Engineer: The target is a calponin-homology (CH) domain-containing protein from Bilateria, possibly just one domain of it: MKLLEEYKDSNPNFTIRRHHEQQREEVDHLDQLRQTIESRLKVTLPDNLPDALRDGVVLCHLANQIRPRSVASIHVPSPAVPKLTMAKCRRNVENFLEACRKIGVRQDQICSVHDILEEKSVIRVAITAGALVTIGTNPKQSMV

The starting design is a 75-residue minibinder: PDEALARRLVRLLKEVAAERPSLDASDGDFDAYVGQILSDPESAAVVARQSDEEVRRWLRDYGLLYFILFLQDQQ

This is the structural model for those sequences.
């Protein structure tokens, strides 16, 4: 997108427009991340996608869909434990990111645990998930 | 697990699943997932105490998603 370069020297609202463009970019990445996961897993995710991904359950299943048994054990909520502890959420997320490394997602495309658990960057999560799915779509490009 | 409780949970899961017309699951799939939930005595006790609407709410918010993921692991 062409930035409003004619405005930056003469328009005090340049920062406001750039903020709106960054918000729109984040929404676009959220939509892409949702579509990527929902189409691959055949699920409908809740409206708050970063919150839905925080426990790592959906992401671990995504990795297993790309390469079976990539995550051997997934901590899943139950009626007795409807919300996982942070330790179990972290274990799931760590196992997901390790699966991404083993499947062949490049290190510079792998987000941090904090991007998922603390919702620090949905864009970085989208890059990781997108790279993972791309490998699953084109196995010849993945590392053996 | 209590057979009546299992039939109740299957009925409620089927009601919630019917809201999603693309879902293709057999009666055996529902029985297997419900059996897994109720095999945990604490989960069975929670379901037994809750009203049907409280159980439906959990199924809509979480259980149906986990049911669909369960189906993928069975295949």
């Amino acid at each position: 997108m062409k930035l409003l370069e004619e405005y930056k020297d003469s328009n005090p609202n340049f920062t406001i427009r750039r903020h709106h463009e960054q918000q729109r970019e984040e929404v676009d990445h959220l939509d892409q991340l949702r579509q990527t996961i929902e189409s691959r897993l055949k699920v409908t995710l809740p409206d708050n996608l970063p919150d839905a991904l925080r426990d790592g359950v959906v992401l671990c299943h995504l990795a297993n869909q790309i390469r079976p048994r990539s995550v051997a054990s997934i901590h899943v909520p139950s009626p007795a434990v409807p919300k996982l502890t942070m330790a179990k959420c972290r274990r799931n997320v760590e196992n997901f990111l390790e699966a991404c490394r083993k499947i062949g997602v490049r290190q510079d495309q792998i987000c941090s645990v904090h991007d998922i658990l603390e919702e620090k960057s949905v864009i970085r999560v989208a890059i990781t998930a997108g790279a993972l799915v791309t490998i699953g779509t084109n196995p010849k490009q993945s590392m053996v | 697990p209590d057979e009546a409780l299992a039939r109740r949970l299957v009925r409620l899961l089927k009601e919630v699943a019917a809201e999603r017309p693309s879902l293709d699951a057999s009666d055996g799939d529902f029985d297997a997932y419900v059996g897994q939930i109720l095999s945990d005595p604490e989960s069975a006790a929670v379901v037994a105490r809750q009203s049907d609407e409280e159980v439906r709410r959990w199924l809509r918010d979480y259980g149906l998603l986990y049911f669909i993921l369960f189906l993928q692991d069975q295949q």

Where do they meet?

Analyst: The binder's Ile37, Ser43, Val46, Val47 and Trp58 gather around Pro79 in a target loop. The binder's fifth helix lies across a largely nonpolar patch that includes the target's Val43, Leu45, Val57, His61, Val76 and Pro77. All structures and binding effects here are computed, not measured.

Engineer: The first round pairs Y62F, at a binder loop position with no steady contact, with D73N, where the fifth helix grazes the target's His61. Do they damage the interface?

Analyst: No, predicted binding holds, and the start remains the incumbent, our best so far. Phe62 stays uninvolved. Asn73 rests against His61 and hydrogen-bonds to the target's Asn64, without evident benefit.

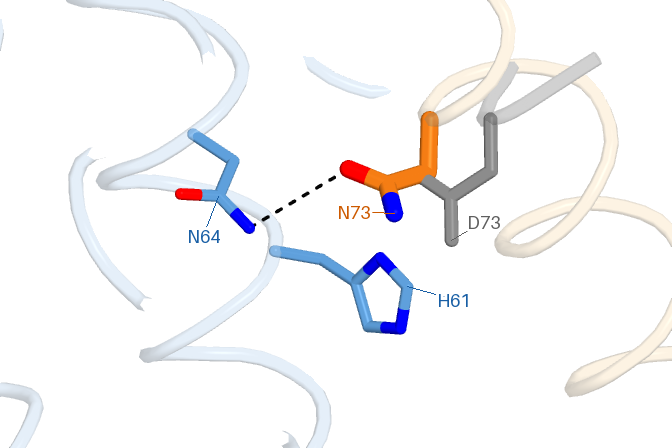
D73N beside the target's His61 and Asn64, with the old side chain gray, the new one orange and target residues blue. These views use one predicted model apiece and draw its polar contacts as dashes; a bond that most other predictions lack is treated as absent in the text.

Engineer: R20E changes a loop residue with no steady contact, and V46T a third-helix residue against the target's Pro79 and Ala80. I claim variant and incumbent bind about equally. True or false?

Analyst: True, as modelled, so neither is kept. Glu20 makes no lasting contact, and Thr46 touches the same pair, probably because threonine shares valine's branched shape.

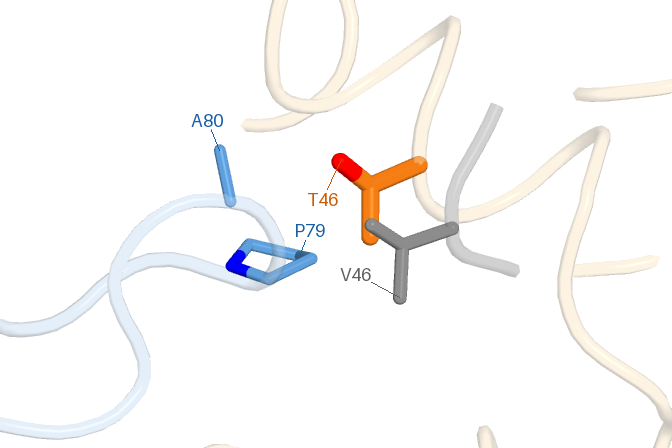
V46T with the target's Pro79 and Ala80.

Engineer: Leu69, in the fifth helix, sits against the target's His61. Explain what L69Y does.

Analyst: It severely impairs predicted binding, leaving no reliable placement for the binder. A rigid tyrosine ring may not fit where leucine does.

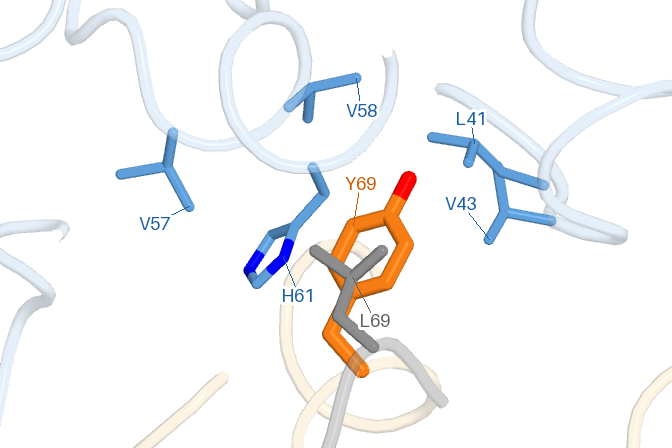
L69Y with the target's Leu41, Val43, Val57, Val58 and His61.

Engineer: On the same helix, Leu65 touches the target's Val43 and Leu45. Is binding lower or higher after L65R?

Analyst: Higher, by prediction, making this the incumbent. Arg65 lies against the target's Val43 and Pro46 and hydrogen-bonds to the backbone of Thr44, while the binder's Leu69 now reaches Val43 too. Arginine seems to suit this loop because its stem supplies nonpolar contact while its tip can bind an exposed carbonyl.

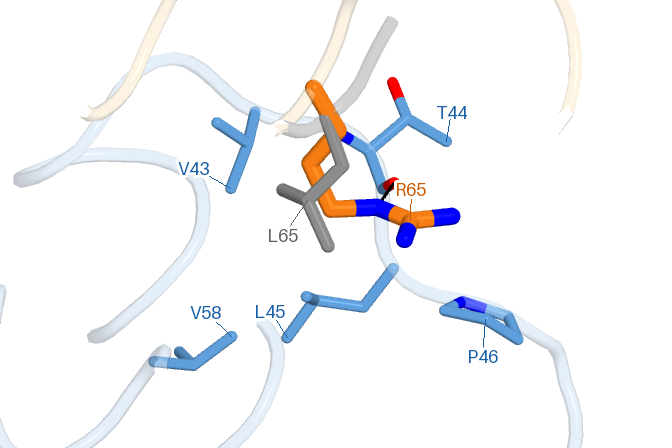
L65R with the target's Val43, Thr44, Leu45, Pro46 and Val58.

Engineer: The binder's Asp73 now hydrogen-bonds to the target's His61. What happens with D73H?

Analyst: Binding probably deteriorates sharply, and the complex becomes uncertain. Losing that bond may matter, but asparagine was tolerated earlier, so the charge alone is a doubtful explanation.

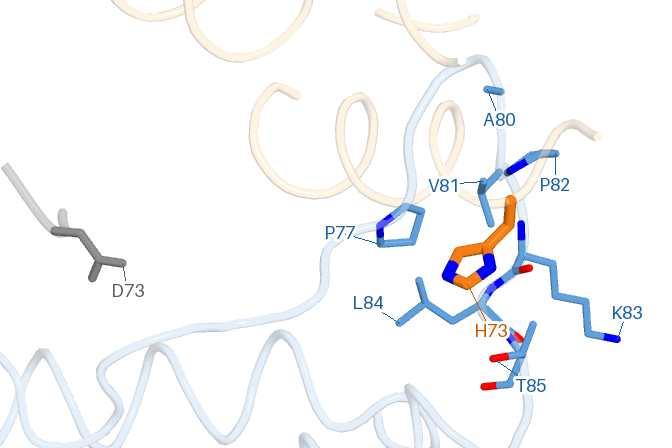
D73H laid onto the earlier design's pose, with the target's Pro77, Ala80, Val81, Pro82, Lys83, Leu84 and Thr85.

Engineer: Ser43, in the binder's third helix, touches the target's Pro79 and hydrogen-bonds to Ser78 and the Ala80 backbone. Tyr66, in the fifth, covers the target's Val57, Val76 and Pro77. Do S43T and Y66K damage the interface?

Analyst: Yes, binding likely suffers badly, and no dependable pose emerges. Lysine would bring charge onto a nonpolar patch, and threonine might crowd the loop; either could be responsible.

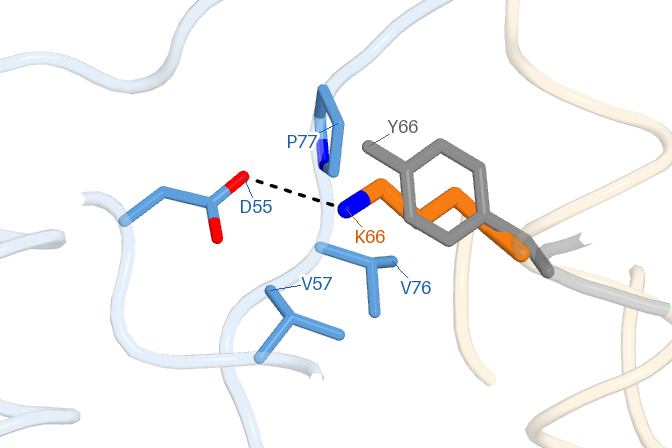
Y66K with the target's Asp55, Val57, Val76 and Pro77.

Engineer: The binder's Glu42 brushes the target's Ala80, and Trp58, in the fourth helix, leans on Ser78 and Pro79. Would it be true to say that E42Y with W58M binds about as well as the incumbent?

Analyst: False; the variant is predicted to bind far worse, with no settled position. Proline stacks well against aromatic rings, so tryptophan may be missed, but the new tyrosine could equally be the trouble.

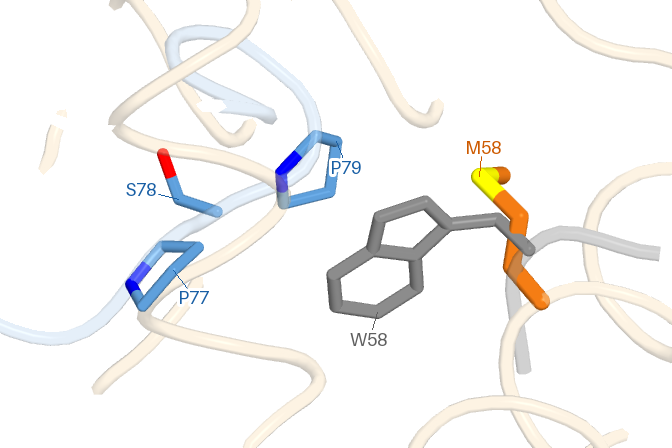
W58M laid onto the earlier design's pose, with the target's Pro77, Ser78 and Pro79.

Engineer: Take V46A, R65K, F70L and D73K. On the target, Val46 touches Pro79 and Ala80, Arg65 holds the loop from Val43 to Pro46, Phe70 skims His61, and Asp73 bonds to it. Explain the effect.

Analyst: They greatly weaken modelled binding, and the docking is unreliable. Alanine offers less surface, lysine lacks arginine's broad bonding tip, and position 73 reverses charge, but the blame can't be divided.

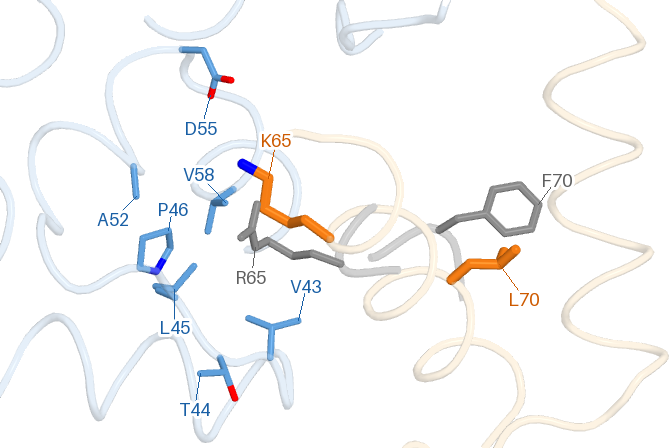
R65K and F70L with the target's Val43, Thr44, Leu45, Pro46, Ala52, Asp55 and Val58.

Engineer: Back at the binder's Ser43, bonded to the target's Ser78 and Ala80, is binding lower or higher after S43M alone?

Analyst: Much lower in the prediction, without a credible pose. Methionine can't reproduce serine's hydrogen bonds and is probably too long for this spot.

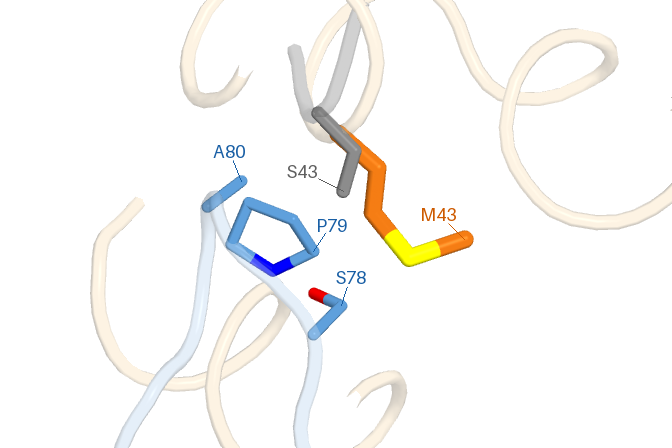
S43M laid onto the earlier design's pose, with the target's Ser78, Pro79 and Ala80.

Engineer: What happens with V46T, beside the target's Pro79 and Ala80, plus Y66L, which replaces the ring over its Val57, Val76 and Pro77?

Analyst: Binding probably improves greatly, and both mutations enter the incumbent. Thr46 keeps valine's partners, Leu66 touches Val76 and Pro77, and the binder's Ser43 loses its bond to Ala80. A compact nonpolar side chain may seat the fifth helix better. The earlier level result for V46T with R20E points toward Leu66, though neither mutation is isolated.

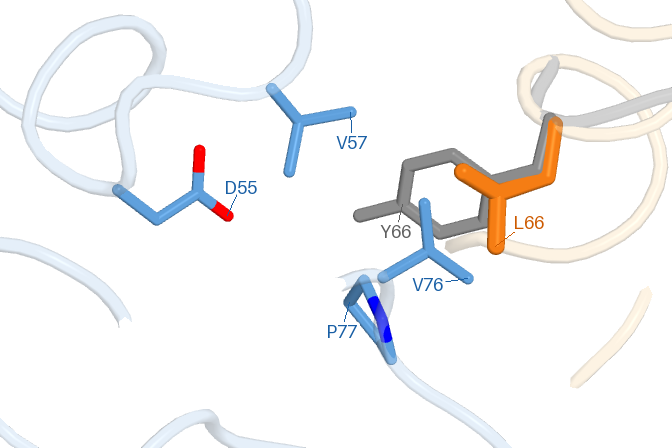
Y66L with the target's Asp55, Val57, Val76 and Pro77.

Engineer: Glu42 still barely reaches the target's Ala80, and Trp58 still rests on Ser78 and Pro79. Do E42F and W58Q harm the interface?

Analyst: Yes, expected binding drops steeply. Phe42 meets the target's Val81 and Gln58 touches Pro79. The binder's Leu59, Leu66 and Asp73 pick up Pro79, Ser78 and His61 respectively, but its Ser43, Thr46 and Val47 all lose Pro79. The loop appears to slip from the third helix.

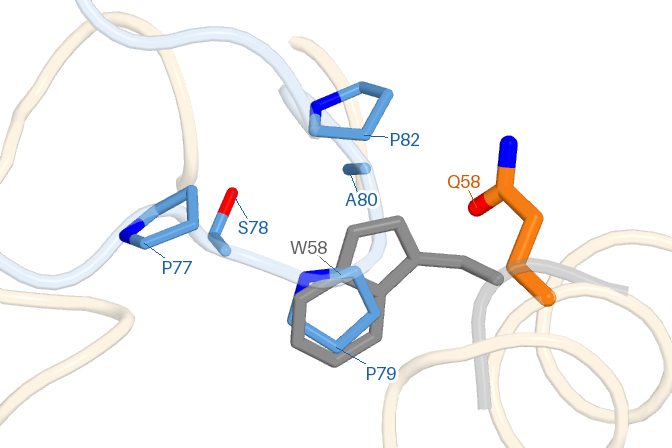
W58Q with the target's Pro77, Ser78, Pro79, Ala80 and Pro82.

Engineer: Consider S43V, T46K, L66N and I68T. The old residues at 43 and 46 flank the target's Pro79, Leu66 touches its Val76 and Pro77, and Ile68 its Val43. Variant and incumbent bind about equally: true or false?

Analyst: False; computed binding is far worse, with no trustworthy arrangement. Polar replacements at 66 and 68 plausibly weaken the nonpolar face, while valine and lysine may crowd the proline loop.

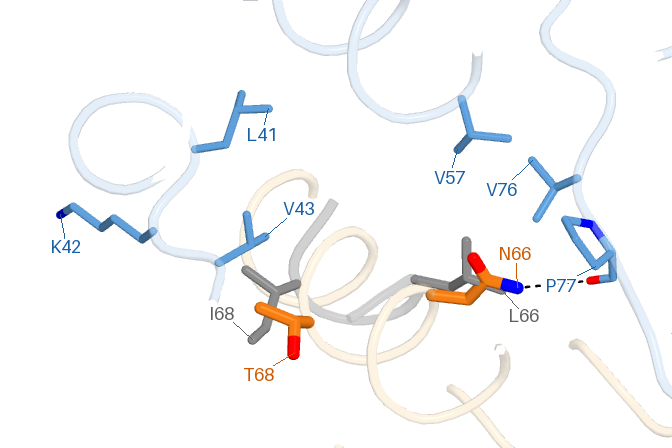
L66N and I68T with the target's Leu41, Lys42, Val43, Val57, Val76 and Pro77.

Engineer: Explain what E42R and S43D do, given that the binder's Glu42 grazes the target's Ala80 and its Ser43 touches Pro79.

Analyst: They enhance predicted binding and are carried forward. Asp43 keeps Pro79 and hydrogen-bonds to Ser78 and the Ala80 backbone, Arg42 only brushes Ala80, and the binder's Ile68 gains the target's Lys42. A short carboxylate is well suited to accepting bonds from a hydroxyl and a backbone amide, though arginine may contribute too.

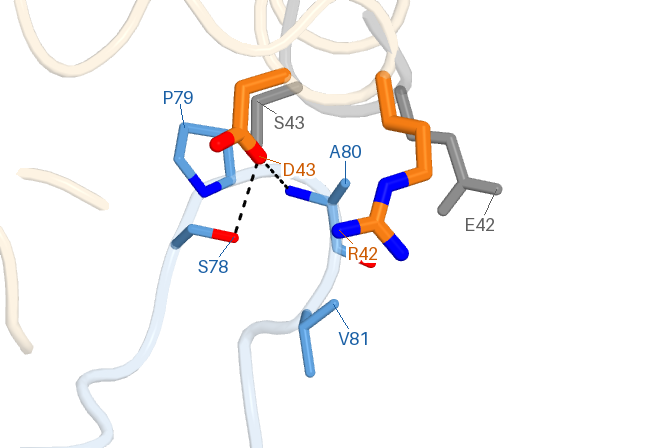
S43D and E42R with the target's Ser78, Pro79, Ala80 and Val81.

Engineer: Trp58 lies on the target's Ser78 and Pro79, and Leu69 now sits among its Leu41, Val43 and His61. Is binding lower or higher after W58I with L69H?

Analyst: Far lower, as modelled, and the placement is uncertain. As with tyrosine, a polar ring at 69 may fit poorly, although Ile58 could share the blame.

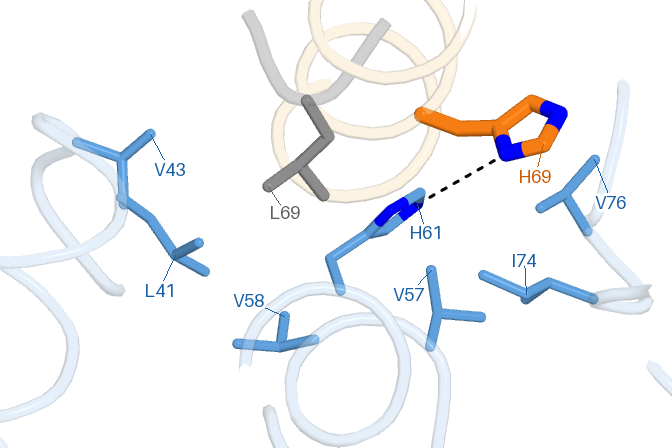
L69H with the target's Leu41, Val43, Val57, Val58, His61, Ile74 and Val76.

Engineer: In the second helix, Gln36 has no steady partner and Ile37 touches the target's Pro79. What happens with Q36H and I37V?

Analyst: Binding probably stays level, so the incumbent stands. His36 remains unengaged and Val37 still reaches Pro79, suggesting isoleucine's extra carbon is dispensable.

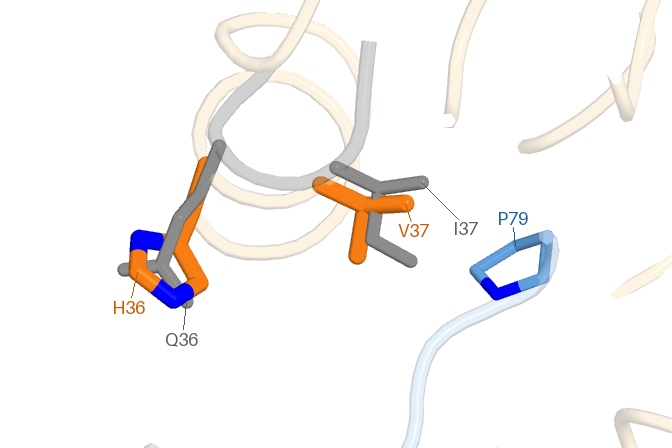
I37V and Q36H with the target's Pro79.

Engineer: Now D43N, R65E, I68L and L69A. On the target, Asp43 bonds to Ser78 and Ala80, Arg65 touches Val43 and Pro46, Ile68 meets Lys42 and Val43, and Leu69 contacts Leu41, Val43 and His61. Is the interface damaged?

Analyst: Yes, binding likely suffers heavily, and no convincing pose remains. Glutamate can't donate a bond to a carbonyl, alanine could leave a gap, and asparagine is a weaker acceptor than aspartate. Any of these might matter.

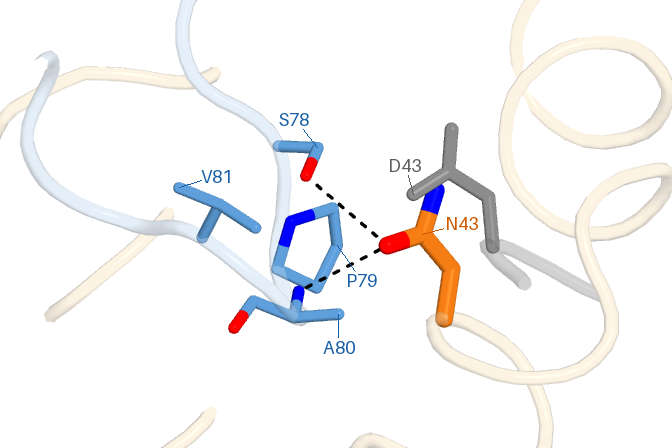
D43N with the target's Ser78, Pro79, Ala80 and Val81.

Engineer: Next come L9F in the first helix, Q36H in the second, and A25Y and Y62G in loops. Only Tyr62 even grazes the target, at Pro82. I claim binding is about equal. True or false?

Analyst: False; the variant is predicted to bind better and becomes the incumbent. None of the new residues makes steady contact. Elsewhere, the binder's Arg20 bonds to the target's Thr44, Arg65 regains its bond to that residue's backbone, and Asp73 settles against His61, while Leu66 loses Val76 and Ile68 loses Lys42. The effect seems indirect, and the contacts don't identify its source.

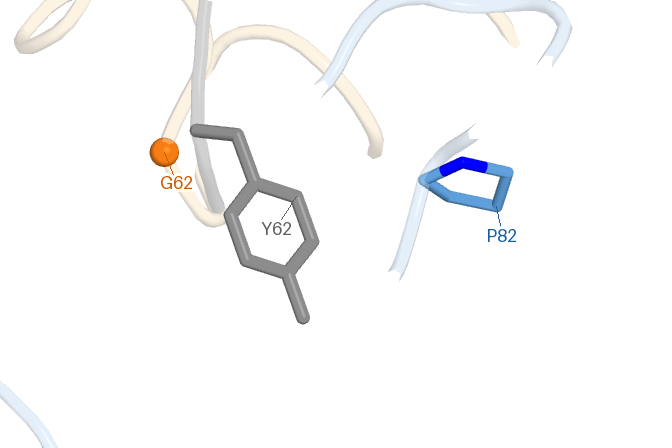
Y62G with the target's Pro82.

Engineer: The binder's Asp73 now touches the target's His61 and bonds to Asn64. Explain what D73Y does.

Analyst: It leaves predicted binding essentially unchanged, so aspartate stays. Tyr73 spreads over the target's His61, Asn64 and Ile74 and bonds to the Ala72 backbone, perhaps just offsetting the lost bond to Asn64. Bulk alone therefore seems not to explain histidine's earlier result.

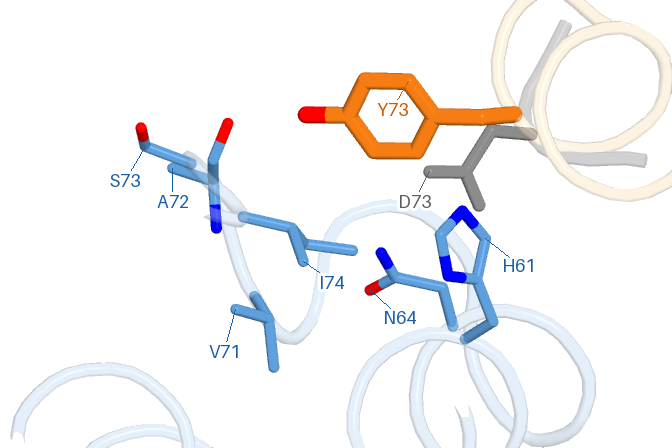
D73Y with the target's His61, Asn64, Val71, Ala72, Ser73 and Ile74.

Engineer: Is binding lower or higher after W58S, which takes the binder's ring off the target's Ser78 and Pro79?

Analyst: Neither; the prediction is essentially the same, and tryptophan is retained. Ser58 has no steady contact, and the binder's Asp73 loses His61 and Asn64. The contacts don't explain this tolerance. Earlier losses involving position 58 may reflect the accompanying mutations or the different backgrounds.

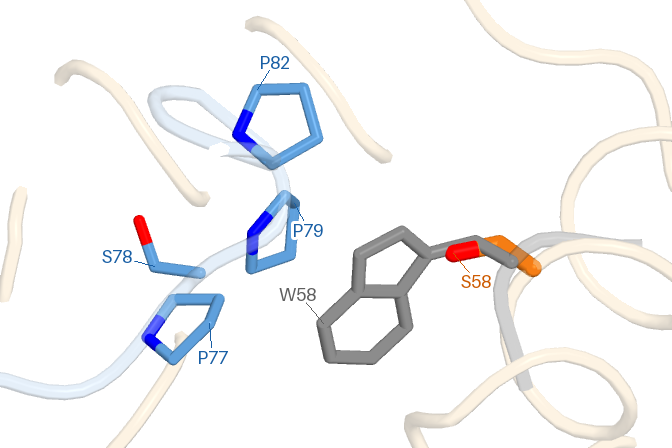
W58S with the target's Pro77, Ser78, Pro79 and Pro82.

Engineer: Which design is best overall?

Analyst: The incumbent, with L9F, A25Y, Q36H, E42R, S43D, V46T, Y62G, L65R and Y66L. It has a confidently modelled interface and is predicted to bind far better than the start: PDEALARRFVRLLKEVAAERPSLDYSDGDFDAYVGHILSDPRDAATVARQSDEEVRRWLRDGGLRLFILFLQDQQ

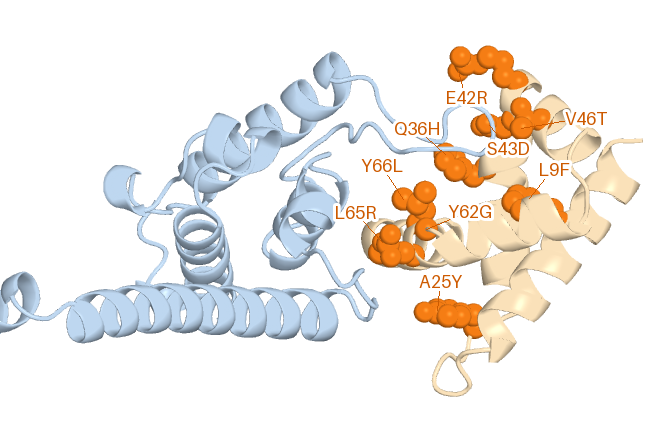
The whole final complex, with the target pale blue, the binder pale orange and side chains that differ from the start as orange spheres.

Engineer: What does this target want from a binder?

Analyst: Around the target's Pro79, the predictions favor compact side chains at binder positions 37, 46 and 47, and a short hydrogen-bond acceptor at 43, with aspartate in the best design. Along the fifth helix, they favor arginine at 65 for the target's Thr44 backbone, and aliphatic residues at 66, 68 and 69 for its Pro77, Val43, Leu41 and His61. Trp58 appears dispensable in the final design, and position 73 accepts some replacements without gain.

They argue against methionine at 43, tyrosine at 69 and histidine at 73. Aromatics at 42, lysine or asparagine at 66, and replacements for Arg65 also look risky, though those appear only alongside other mutations.